# Mutating a minibinder against a mussel C1q domain

The binder covers a patch of strands and neighboring loops on a C1q domain-containing protein from Mytilus coruscus, where hydrophobic side chains lie among polar groups. All structures and binding effects described here are computed, not measured.

Target sequence: MVNCLKTEDSLSDNNSENEEQNLKGNAVEKRILPRSFGQVVAFYAYMSKPQNNPGARHTLVFDVLRTNIYSGYNGATGIFTVPTSGVYIFTFTVRATCNSHFSFEIVQNGIVQGSVVVDTISQNAVCSSAHSTGTIVTSTLRGDTVLVRTHSTNQPFGGIQSNDQGRSSFAGWLID

Starting binder sequence: SGSDRARAAKTPRLIEQLVEKMDPSLTDDTKREVAAALEAGDNRRGLELLLAVAEGKDATLTHVIRKLMQN

The 71-residue binder meets this surface mainly through helices 1 and 4. Each mutant is made from the best design so far and compared with it. Residues belong to the binder unless marked as the target's.

## L to T at position 14

If the binder carried T14, would its binding get stronger? No, it is predicted to weaken. L14, in helix 1, rests against target N99 and F157, whereas the mutant has no reliable bound arrangement. Threonine is shorter and more polar, so it probably covers the aromatic ring less well. L14 stays.

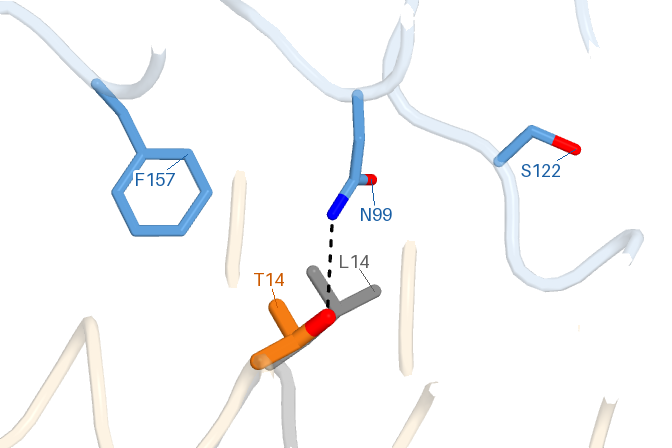
L to T at position 14 near target N99, S122 and F157, with the old side chain gray, the new one orange and target residues blue. Each close-up shows one of several predicted models, with close polar atoms joined by dashes; the text follows the consensus of the predictions, so the two can differ.

## K to R at position 10, L to R at 18, L to G at 61

Would the mutant with R10, R18 and G61 have a poorer grip? Yes, predicted binding falls sharply, so it is dropped. K10 hydrogen-bonds to the backbone of target S122 and N124, L18 meets target F157, and L61 meets target Q155. The mutant's placement is uncertain. Adding charge beside the ring and removing a leucine from helix 4 could both do harm.

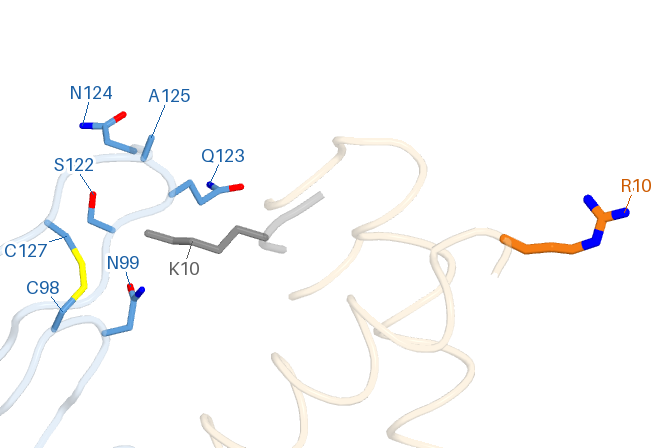
K to R at position 10, overlaid on the earlier design's pose near target N99, S122 and N124.

## T to N at position 60

Could N60 cost the binder some grip? No, the modelled grip tightens. In helix 4, T60 lies against target H101 and Q155, while asparagine lies against target H101 and N154. Its longer, amide-tipped side chain may fit this polar edge better. N60 is carried forward.

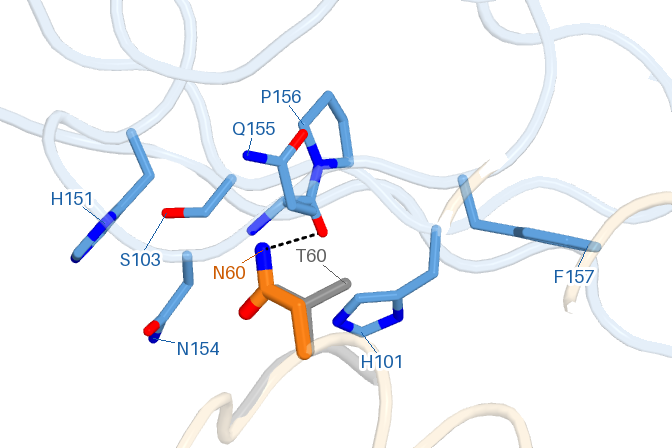
T to N at position 60 beside target H101, N154 and Q155.

## R to K at position 7, L to V at 14, V to A at 64

Would K7, V14 and A64 strengthen binding? No, it is expected to weaken greatly, and none is kept. R7 touches target Q123, L14 touches target N99 and F157, and V64 nestles among target H101, I121 and F157. No dependable complex emerges for the mutant. Shortening two hydrophobic side chains plausibly leaves a gap around target F157.

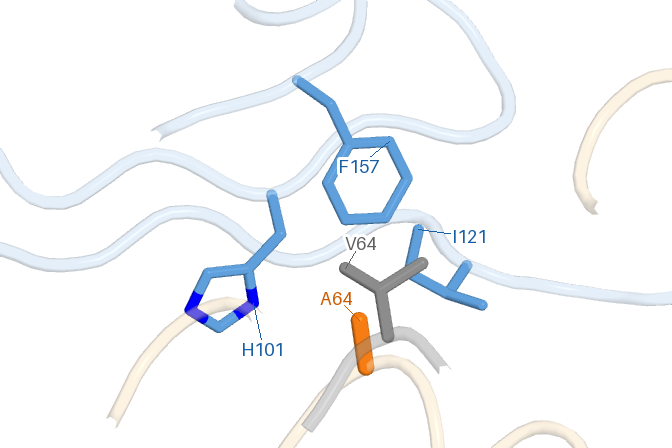
V to A at position 64 among target H101, I121 and F157.

## T to I at position 11, D to E at 29, Q to A at 70

Would I11, E29 and A70 hurt the binder's grip? No, they are predicted to improve it. T11 only grazes target Q123, whereas isoleucine settles against it. Position 29 makes no lasting target contact either way, and position 70 keeps its backbone hydrogen bond to target Q123. The added packing is a plausible cause, though it is not tested alone. All three mutations are carried forward.

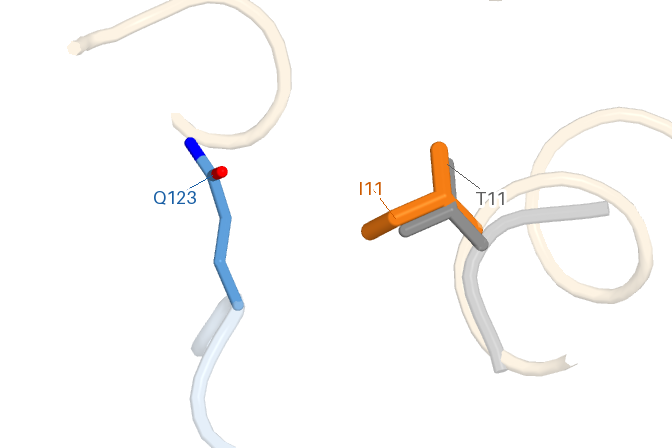
T to I at position 11 beside target Q123.

## A to R at position 59, L to F at 68, A to V at 70

Could R59, F68 and V70 loosen the grip? Yes, the computed loss is large, and they are discarded. Position 59 still just brushes target N154. Like leucine, F68 contacts target I121 and bonds through its backbone to target Q123, but V70 loses the backbone bond that A70 makes there. The extra bulk may unsettle the binder's tail.

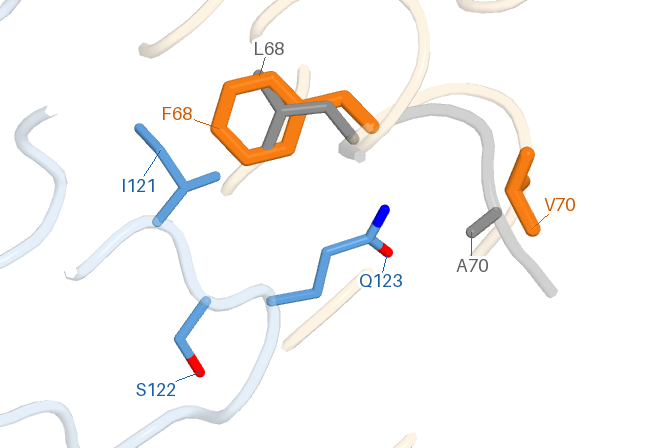
L to F at position 68 and A to V at position 70 near target I121, S122 and Q123.

## K to Y at position 10, A to S at 59, H to L at 63

With Y10, S59 and L63, would binding get stronger? No, it weakens in the prediction, so the mutant is set aside. Tyrosine gives up lysine's bonds to the backbone of target S122 and N124 for a hydrogen bond to target N99 and packing along the loop. S59 gains a hydrogen bond to target N154. However, L63 loses histidine's bond to target D119 and scarcely reaches target H101, while L14 parts from target F157. The new contacts apparently cannot repay these losses.

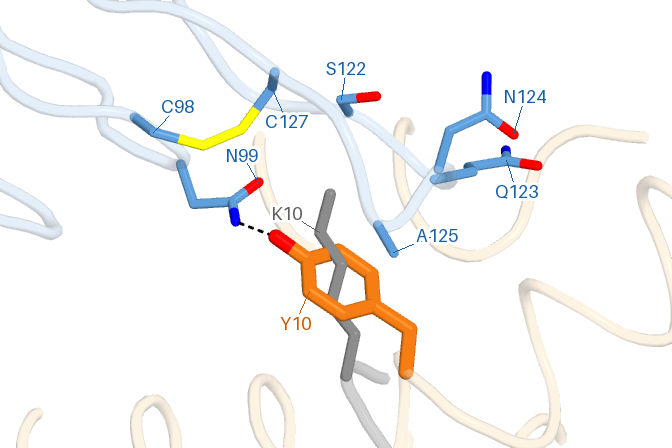
K to Y at position 10 near target N99, S122, Q123 and N124.

## I to T at position 11, N to T at 60, A to Q at 70

Would restoring T11, T60 and Q70 hurt the grip? Yes, modelled binding weakens. T11 hardly reaches target Q123, although L68 now leans on it. T60 exchanges target N154 for target Q155 and P156, and Q70 keeps the backbone bond. This agrees with the earlier gains, so I11, N60 and A70 remain.

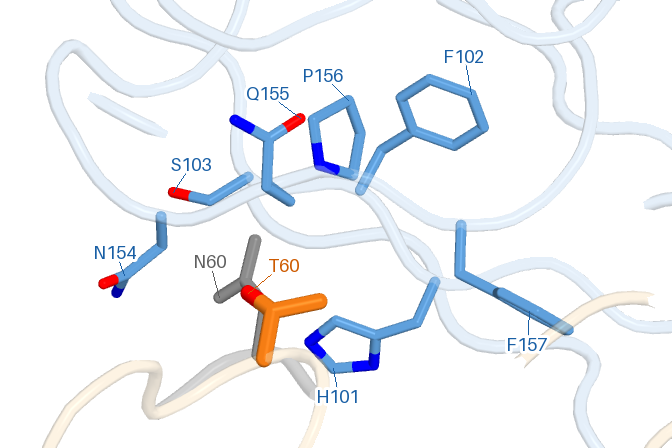
N to T at position 60 near target H101, N154, Q155 and P156.

## K to T at position 10, L to Y at 61, K to M at 67

Could T10, Y61 and M67 cost the binder some grip? Yes, a great deal by prediction, and they are dropped. K10 bonds to the target's backbone, L61 contacts target Q155 and F157, and K67 forms a salt bridge with target D119. The mutant cannot be placed confidently. Methionine cannot supply that charge pair, but any of the three mutations could contribute.

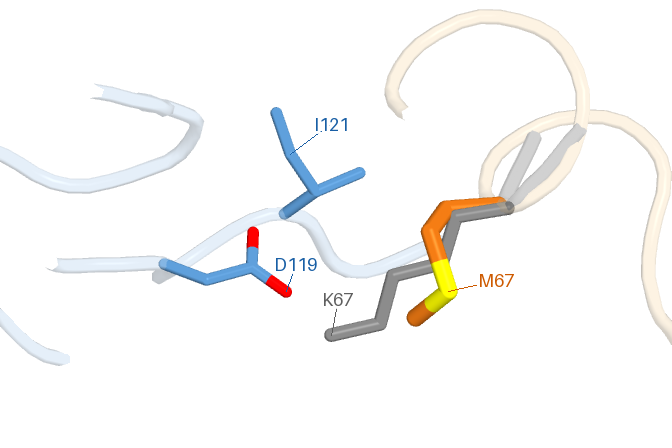
K to M at position 67 beside target D119 and I121.

## N to E at position 60, K to E at 67, L to E at 68

If the binder carried E60, E67 and E68, would it bind more strongly? No, predicted binding is far weaker, and none is kept. The original residues contact target H101, N154, D119 and I121, while the mutant's contacts are uncertain. E67 probably repels target D119, and E68 would put a charge against hydrophobic target I121.

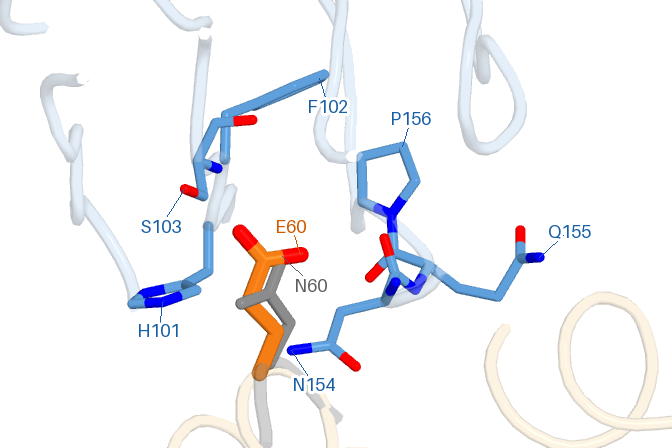
N to E at position 60, overlaid on the earlier design's pose near target H101 and N154.

## I to G at position 11, Q to R at 17, A to Q at 70

Would G11, R17 and Q70 harm the grip? Yes, binding is expected to weaken, so they are rejected. R17 touches target F157 as glutamine does, but G11 loses target Q123 and Q70 only skims it. K10 also loses its bond to target S122, and H63 its packing against target D119. Glycine may both remove packing and loosen helix 1.

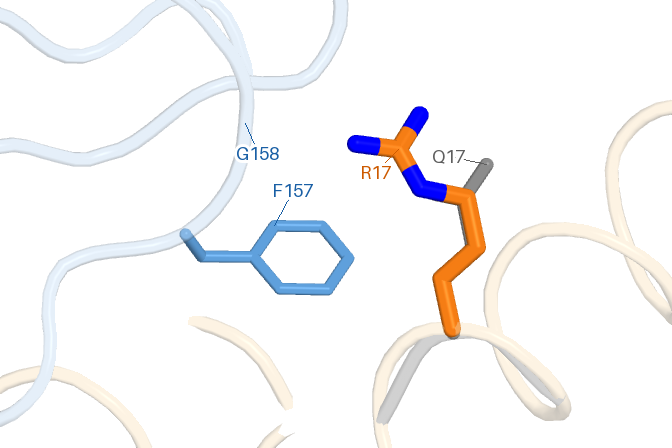
Q to R at position 17 beside target F157 and G158.

## D to H at position 58, L to H at 61, V to T at 64

Could H58, H61 and T64 cost some grip? Yes, the modelled grip loosens greatly, and the mutant is discarded. D58 contacts target N154 and bonds to the backbone of target Q155, while L61 and V64 both meet target F157. The mutant has no trustworthy placement, perhaps because polar side chains suit this hydrophobic center poorly.

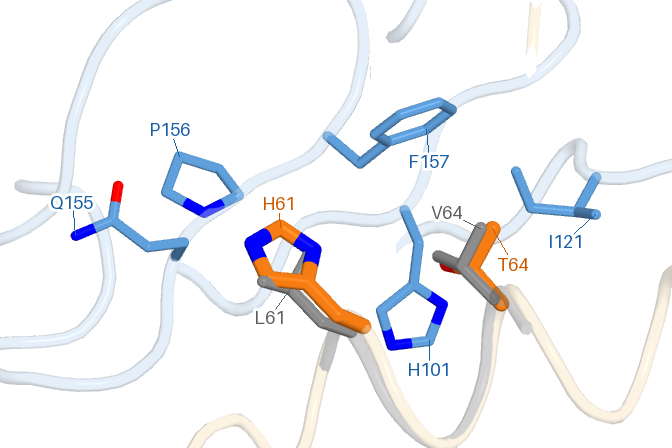
V to T at position 64 and L to H at position 61, overlaid on the earlier design's pose near target H101, I121, Q155 and F157.

## L to K at position 68

Would K68 make binding stronger? No, the prediction is much weaker binding. Lysine still lies against target I121 and bonds to the backbone of target S122, and N71 gains packing on target Q123. Yet position 68's backbone bond to target Q123 disappears, as do I11's packing there and K10's bonds to target S122 and N124. One added charge seems to disturb how both helices hold this loop. L68 stays.

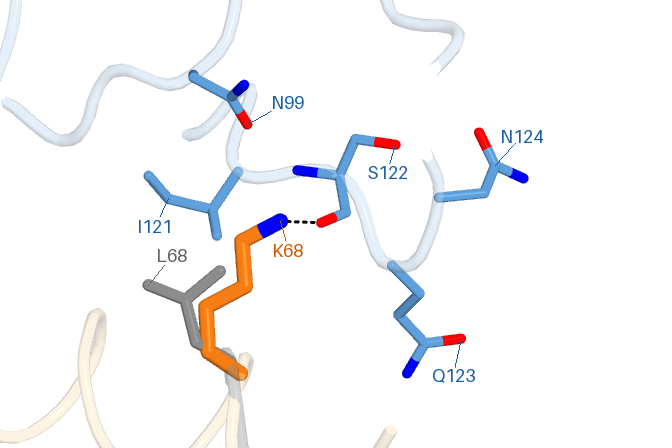
L to K at position 68 near target I121, S122, Q123 and N124.

## P to A at position 12, E to R at 16, E to D at 39

Would A12, R16 and D39 hurt the grip? No, computed binding improves. None of these positions touches the target steadily, before or after, so their contacts do not explain the gain. Replacing proline may steady helix 1, but that mutation is not isolated. All three are carried forward.

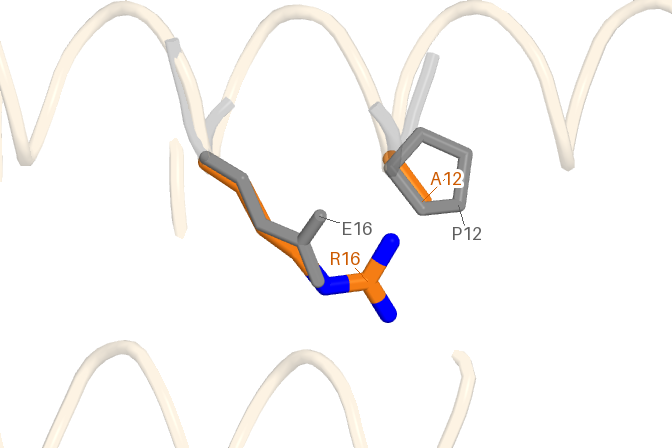
P to A at position 12 and E to R at position 16, with no target residue near enough to draw.

## L to Y at position 61

Could Y61 cost the binder some grip? Yes, the predicted loss is large. Leucine contacts target Q155 and F157, but tyrosine keeps only the former. K21 also shifts its packing from target Q155 to target F157. The bulky, rigid ring probably fits this space poorly, so L61 stays.

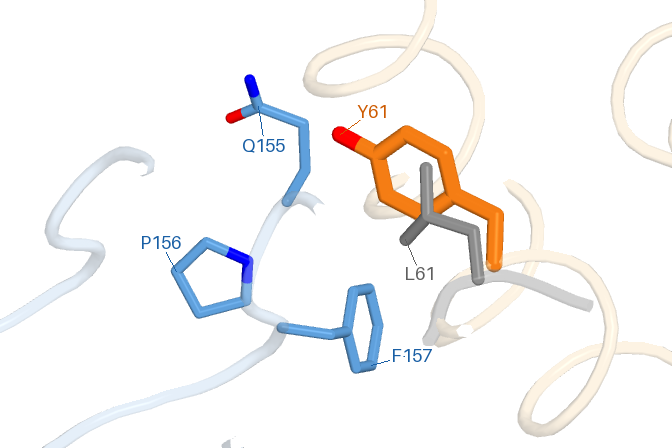
L to Y at position 61 beside target Q155, P156 and F157.

## I to V at position 11, L to Q at 18, L to F at 68

If the binder carried V11, Q18 and F68, would binding strengthen? No, it is predicted to weaken severely, and none is kept. I11, L18 and L68 rest against target Q123, F157 and I121 respectively, while the mutant finds no convincing bound position. Less reach at 11, more polarity at 18 and more bulk at 68 could each contribute.

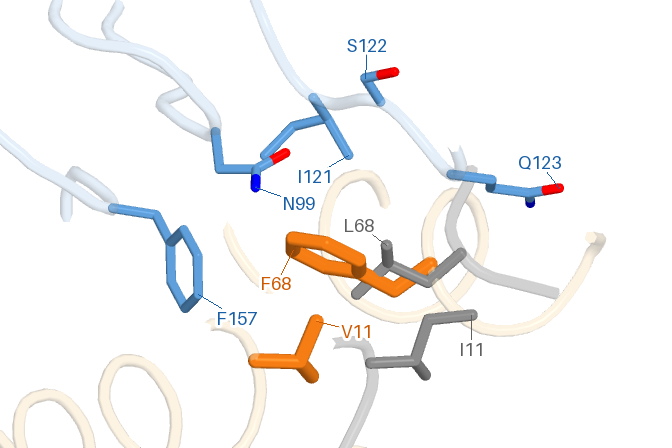
L to F at position 68 and I to V at position 11 near target I121, S122 and Q123.

## What this target wants from a binder

The best design overall carries T to I at position 11, P to A at 12, E to R at 16, D to E at 29, E to D at 39, T to N at 60 and Q to A at 70. It is predicted to bind far better than the start, with a confidently modelled interface.

Final binder sequence: SGSDRARAAKIARLIRQLVEKMDPSLTDETKREVAAALDAGDNRRGLELLLAVAEGKDANLTHVIRKLMAN

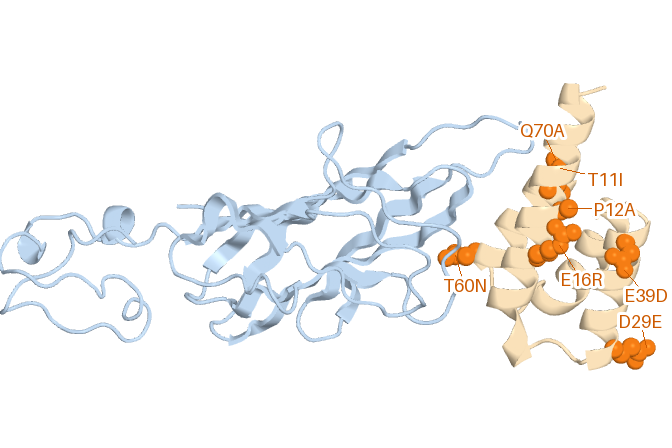
The final complex, with the target pale blue, the binder pale orange and side chains that differ from the start as orange spheres.

The predictions favor an aliphatic center: L14, L18, L61 and V64 around target F157, with V64 and L68 against target I121. Around it, they favor K10 bonding to the target's loop backbone, H63 and K67 pairing with target D119, I11 against target Q123, and N60 beside target H101 and N154. K21 and D58 add hydrogen bonds at the rim.

Single mutations give the clearest advice: prefer asparagine to threonine at 60, and avoid threonine at 14, tyrosine at 61 and lysine at 68. Less certainly, the combined mutants argue against shrinking the central side chains, making them polar, or placing negative charge near target D119.